# Design review: a minibinder for a Bacteroidota thioredoxin-like protein

The target was a thioredoxin-like protein from Bacteroidota.

Target sequence: MKFIFLLFISFLTPPAIWSGNFNETAKIAKSSNKLILINFSGSDWCGPCIRLKNEIFVTEVFEKFASENLLLVRADFPRQKKNKLPEAQVKLNETLAERYNNDGKFPFTLLVNSEGKILKTWDGLPKENAAQFVKQLEALSQKK

Starting binder: DRESLKNPLFIWRQYMRIAKWLEKNGYEEEAEALEDNAEELQSMEEIARFLISRTKDPEARRRFEEALEAYKRAENQEEFDRAMKRIFPV

Every structure and effect described here was computed by prediction, and none was measured.

## Helix 3 beside target Trp45

The first candidate, E39P, scored level with the starting design. Binder Glu39 had rested against target Trp45, whereas proline only grazed Trp45 and Asp44. Giving up the glutamate at no cost suggested that it had contributed little. The starting design remained the parent, the design on which the next swap was made.

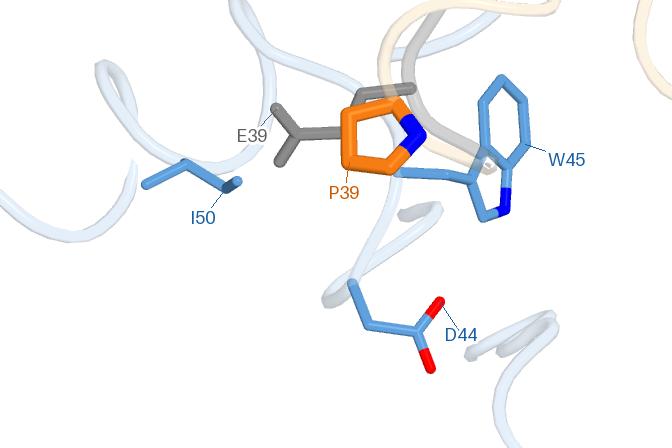
E39P near target Asp44, Trp45 and Ile50, with the old side chain in gray, the new one in orange and target residues in blue. Here and below, any dashes link polar atoms that lie close in one sampled model; the description keeps to bonds found in a majority of the models.

## Helix 2 and the loop after helix 3

L9Y with L41M scored far below the parent. Binder Leu9 had packed against target Phe77, Gly104 and Phe106, and the backbone of binder Leu41 had hydrogen-bonded to target Arg79. The candidate could not be placed on the target with confidence, so its contacts offered no explanation, and neither swap could be singled out.

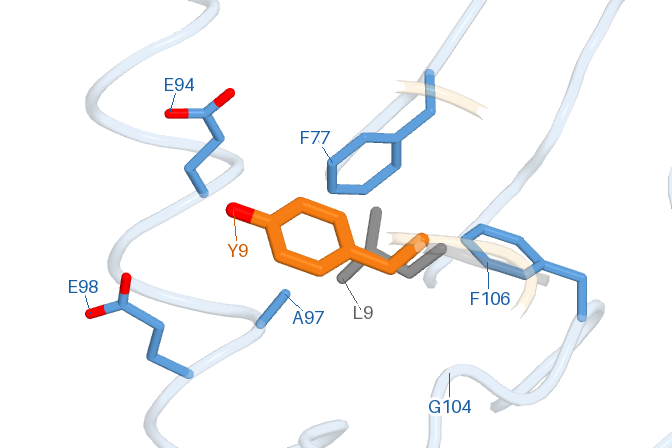
L9Y with target Phe77, Glu94, Ala97, Glu98, Gly104 and Phe106.

Pairing L9F with L41K was predicted to be very harmful. Binder Phe9 kept the leucine's partners and added target Ala97 and Asn101, while Lys41 preserved the backbone bond to Arg79. Binder Asn7 and Trp12 also gained contacts. These gains did not explain the drop, which could have come from either swap. Both pairs were discarded.

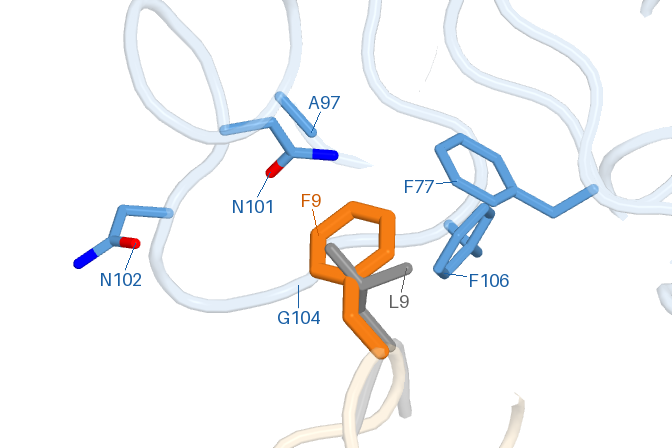
L9F among target Phe77, Ala97, Asn101, Asn102, Gly104 and Phe106.

## The two sides of target Trp45

E39L scored above the parent. Like the glutamate, binder Leu39 packed on target Trp45, so the likely difference was the chemistry of the contact. A nonpolar side chain can cover an indole ring without pulling a charge away from water. Proline was also nonpolar but had hardly reached the ring. This candidate became the parent.

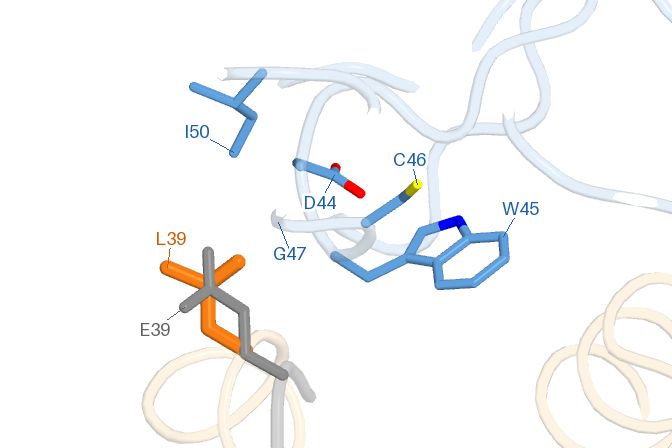
E39L beside target Asp44, Trp45, Cys46, Gly47 and Ile50.

The swap P8K, in helix 2, was predicted to be helpful. Binder Lys8 retained the proline's packing on target Trp45 and Phe106 and added a backbone-to-backbone hydrogen bond with Gly104. Proline lacks an amide hydrogen, so replacing it plausibly enabled that bond. Binder Leu9 gave up its own bond and packing with Gly104, while Asn7 gained a bond to the backbone of target Asn102 and packed on Asp103. Lys8 was carried forward.

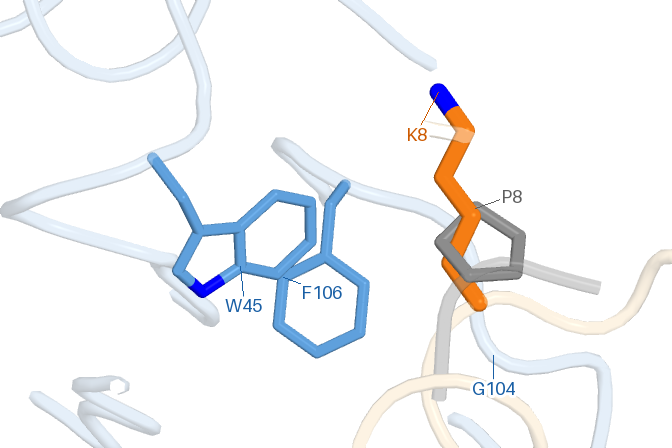
P8K with target Trp45, Gly104 and Phe106.

## The binder's loops and helix 6

A candidate combining N7R and Q42D fell far below the parent. Binder Asn7 had hydrogen-bonded to the backbones of target Asn102 and Asp103, and arginine traded those bonds for a salt bridge with Asp103. Binder Gln42 had bonded to the backbone of target Trp45, but aspartate made no lasting contact. Leu9 recovered its contacts with Gly104. The lost bonds probably outweighed these gains, although the cost could not be divided between the swaps.

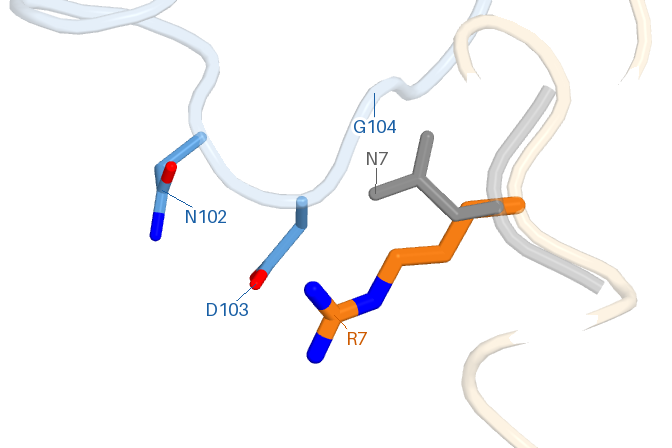
N7R next to target Asn102, Asp103 and Gly104.

D81R was predicted to be harmless but no help, and was not kept. Binder position 81, in helix 6, had no consistent contact with the target as either residue, which fitted its indifference to a reversed charge.

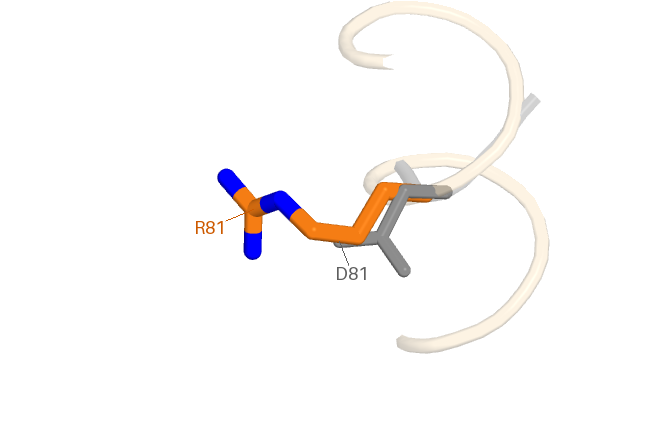
D81R, with no target residue close enough to be drawn.

On its own, Q42R scored below the parent. Binder Arg42 lost the glutamine's bond to the backbone of target Trp45 and merely brushed Arg79. Neither aspartate nor arginine had reproduced that bond, suggesting that glutamine's neutral amide and reach suited the site.

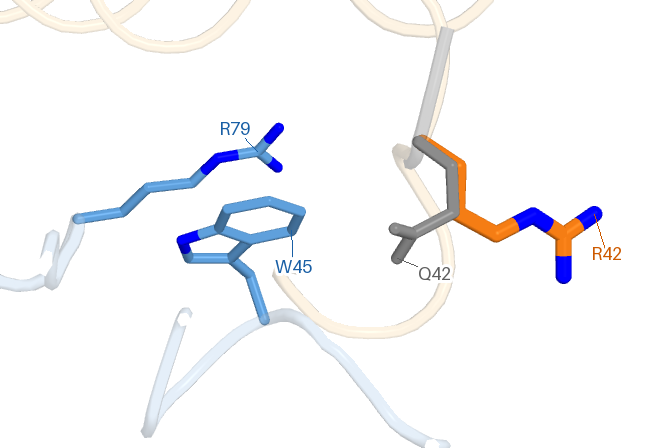
Q42R with target Trp45 and Arg79.

## Target Phe77 to Lys81

E35G left the score about where it was. Binder Glu35, in helix 3, had packed on target Gln80 and bonded to the backbone of Lys81, whereas glycine made only a backbone bond to Gln80. The salt bridge from binder Glu23 to target Lys81 also disappeared. These polar contacts seemed dispensable or replaceable, but the parent stayed unchanged.

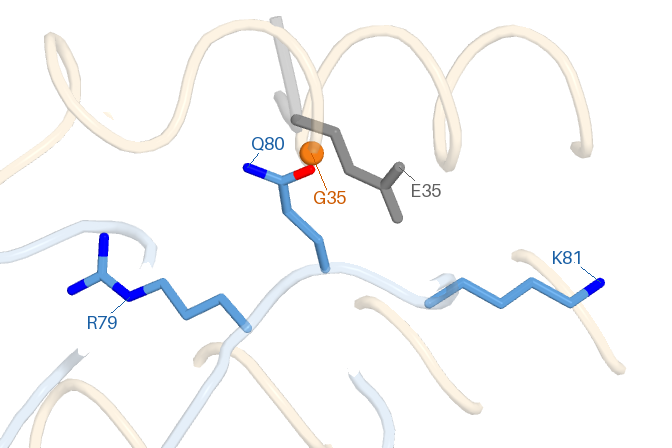
E35G alongside target Arg79, Gln80 and Lys81.

The prediction for L9K was that it would be harmful. Binder Leu9 had touched both target Phe77 and Phe106. Lysine kept Phe77 but exchanged Phe106 for Ala97, and binder Arg13 lost its salt bridge with target Glu94. A branched, nonpolar side chain probably fitted against the two rings better than a flexible, charged one.

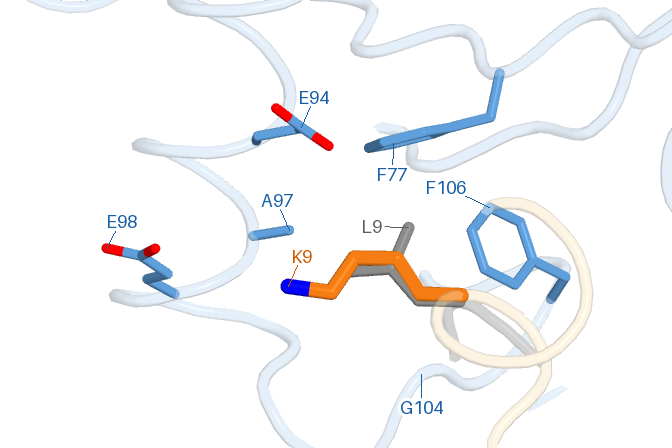
L9K with target Phe77, Glu94, Ala97, Glu98, Gly104 and Phe106.

Together, K6N and A38S scored above the parent. Binder position 6, in helix 1, made no stable target contact before or after. In helix 3, Ser38 kept the alanine's packing on target Trp45 and formed a backbone hydrogen bond to Arg79, which Ala38 had made in the starting design but not in the parent. That bond was a plausible source of the gain, though neither swap was tested alone. Both entered the new parent.

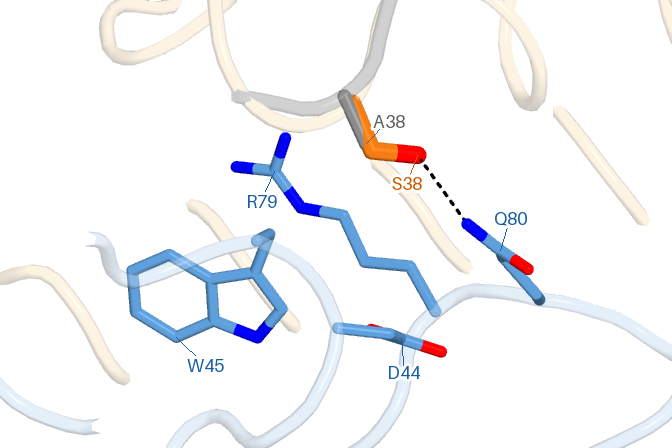
A38S near target Asp44, Trp45, Arg79 and Gln80.

L41F was predicted to do harm. The backbone bond from binder position 41 to target Arg79 gave way to a faint contact. Binder Ser38 and Gln42 both lost hold of target Trp45, although Glu35 gained packing on Lys81. The bulky ring may have disturbed the loop and its neighbours.

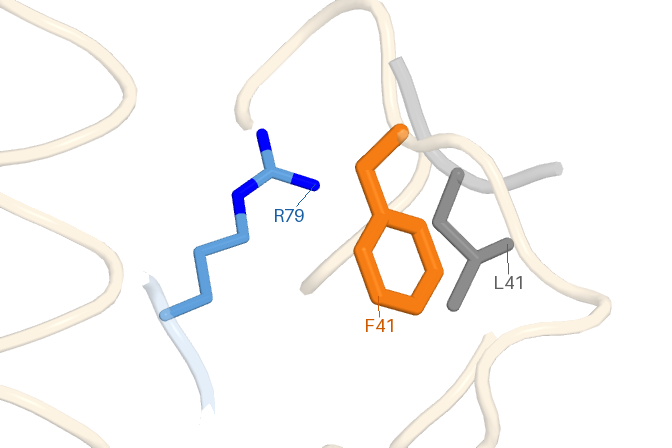
L41F next to target Arg79.

With L9M and Q42R, the score dropped below the parent's. Binder Met9 kept target Phe77 and Phe106 and added Ala97 and Gly104, while Arg42 again lacked the bond to Trp45. Binder Ser38 and Leu39 came off Trp45, and Ser38 lost its bond to Arg79, which bonded instead to binder Tyr15, Leu34 and Asp36. Since Q42R alone had scored below an earlier parent, methionine's own effect remained uncertain.

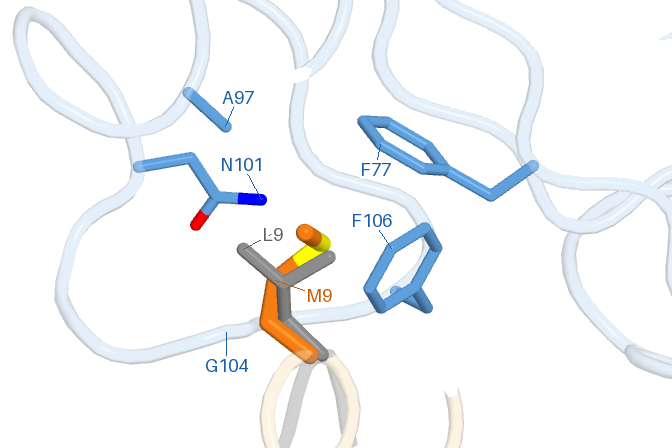
L9M among target Phe77, Ala97, Asn101, Gly104 and Phe106.

## The surface around target Trp45 and Phe106

L39Y scored on a par with the parent. Binder Leu39 had packed only on target Trp45, while tyrosine also spread over Asp44, Cys46, Gly47 and Ile50. Covering Trp45 appeared to supply the benefit, with the wider footprint adding little. Leucine stayed.

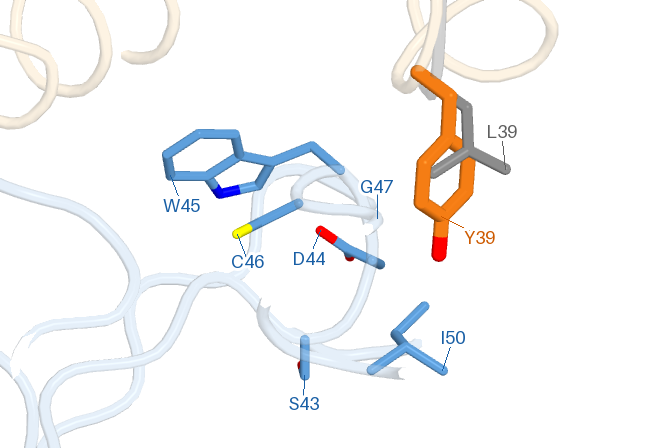
L39Y with target Ser43, Asp44, Trp45, Cys46, Gly47 and Ile50.

K8W plus M16L was predicted to be severely harmful. The binder shifted on the target. Its Trp8 left Trp45 and the Gly104 bond, packing instead on Phe77, Ala97, Asp103, Gly104 and Phe106 and bonding to the backbones of Asn101 and Asn102. Binder Leu9 moved from the two phenylalanines to target Glu94, Ala97 and Glu98, and Asn7 lost its bond to Asp103. Binder position 16 touched the target only lightly before and after. The tryptophan may have displaced Leu9, but a role for M16L could not be excluded.

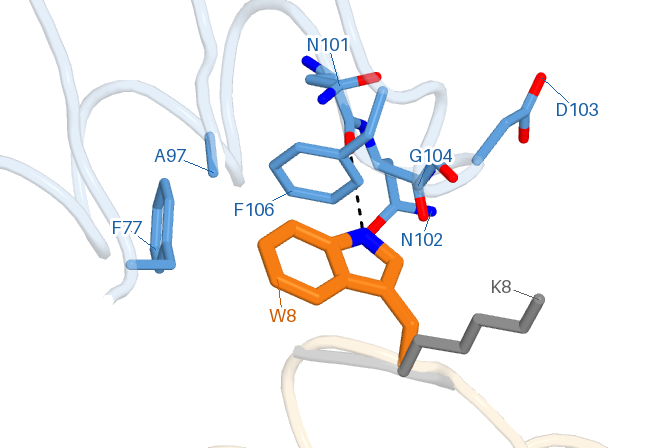
K8W, with the old binder laid onto the new pose, among target Phe77, Ala97, Asn101, Asn102, Asp103, Gly104 and Phe106.

The candidate carrying K8F and E23G scored below the parent. Binder Phe8 kept the lysine's packing and backbone bond. Gly23 lost the salt bridge to target Lys81, and binder Ser38 lost its bond to Arg79. That bridge had vanished without cost under E35G, so its loss was a doubtful explanation. Glycine may have weakened helix 2, but the two swaps were not separated.

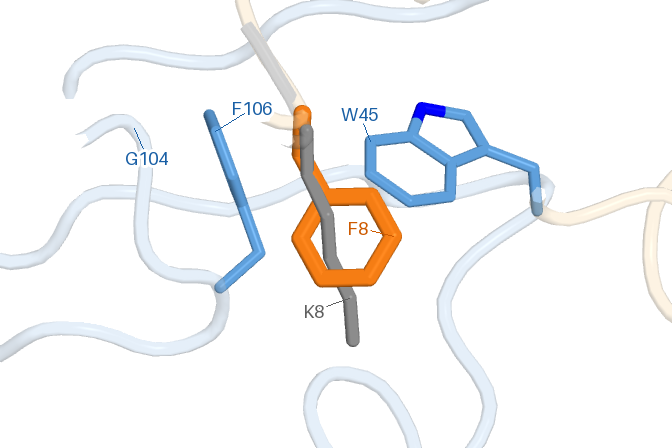
K8F against target Trp45, Gly104 and Phe106.

## The resulting complex

The best design carried K6N, P8K, A38S and E39L. It scored far above the starting design, and its interface was predicted with confidence.

Final binder: DRESLNNKLFIWRQYMRIAKWLEKNGYEEEAEALEDNSLELQSMEEIARFLISRTKDPEARRRFEEALEAYKRAENQEEFDRAMKRIFPV

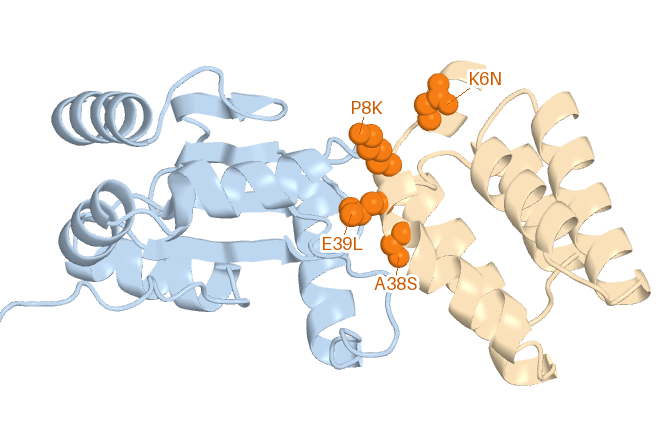
The whole final complex, with the target in pale blue, the binder in pale orange and side chains that differ from the start as orange spheres.

## What this target wants from a binder

The predictions favored covering the target's aromatic residues. Binder position 39 suited leucine or tyrosine on Trp45, beside a small Ser38. Position 9 did best with leucine against Phe77 and Phe106. At position 8, lysine supplied packing on Trp45 and Phe106 and a backbone amide for Gly104.

They also favored hydrogen bonds to the target's backbone, from binder Asn7 to Asn102 and Asp103 and from Gln42 to Trp45, along with bonds from the backbones of Ser38 and Leu41 to target Arg79. Binder Trp12 on Phe77 and Pro78, Tyr15 on Arg79 and Arg13 paired with Glu94 featured in both the starting and final interfaces, but were never swapped.

The clearest choices to avoid were proline at binder position 8, glutamate or proline at 39, lysine at 9, phenylalanine at 41 and arginine at 42. Aromatic swaps at 8 and 9 were disfavored too, though only tried in pairs. Extra contacts alone did not reliably improve the prediction.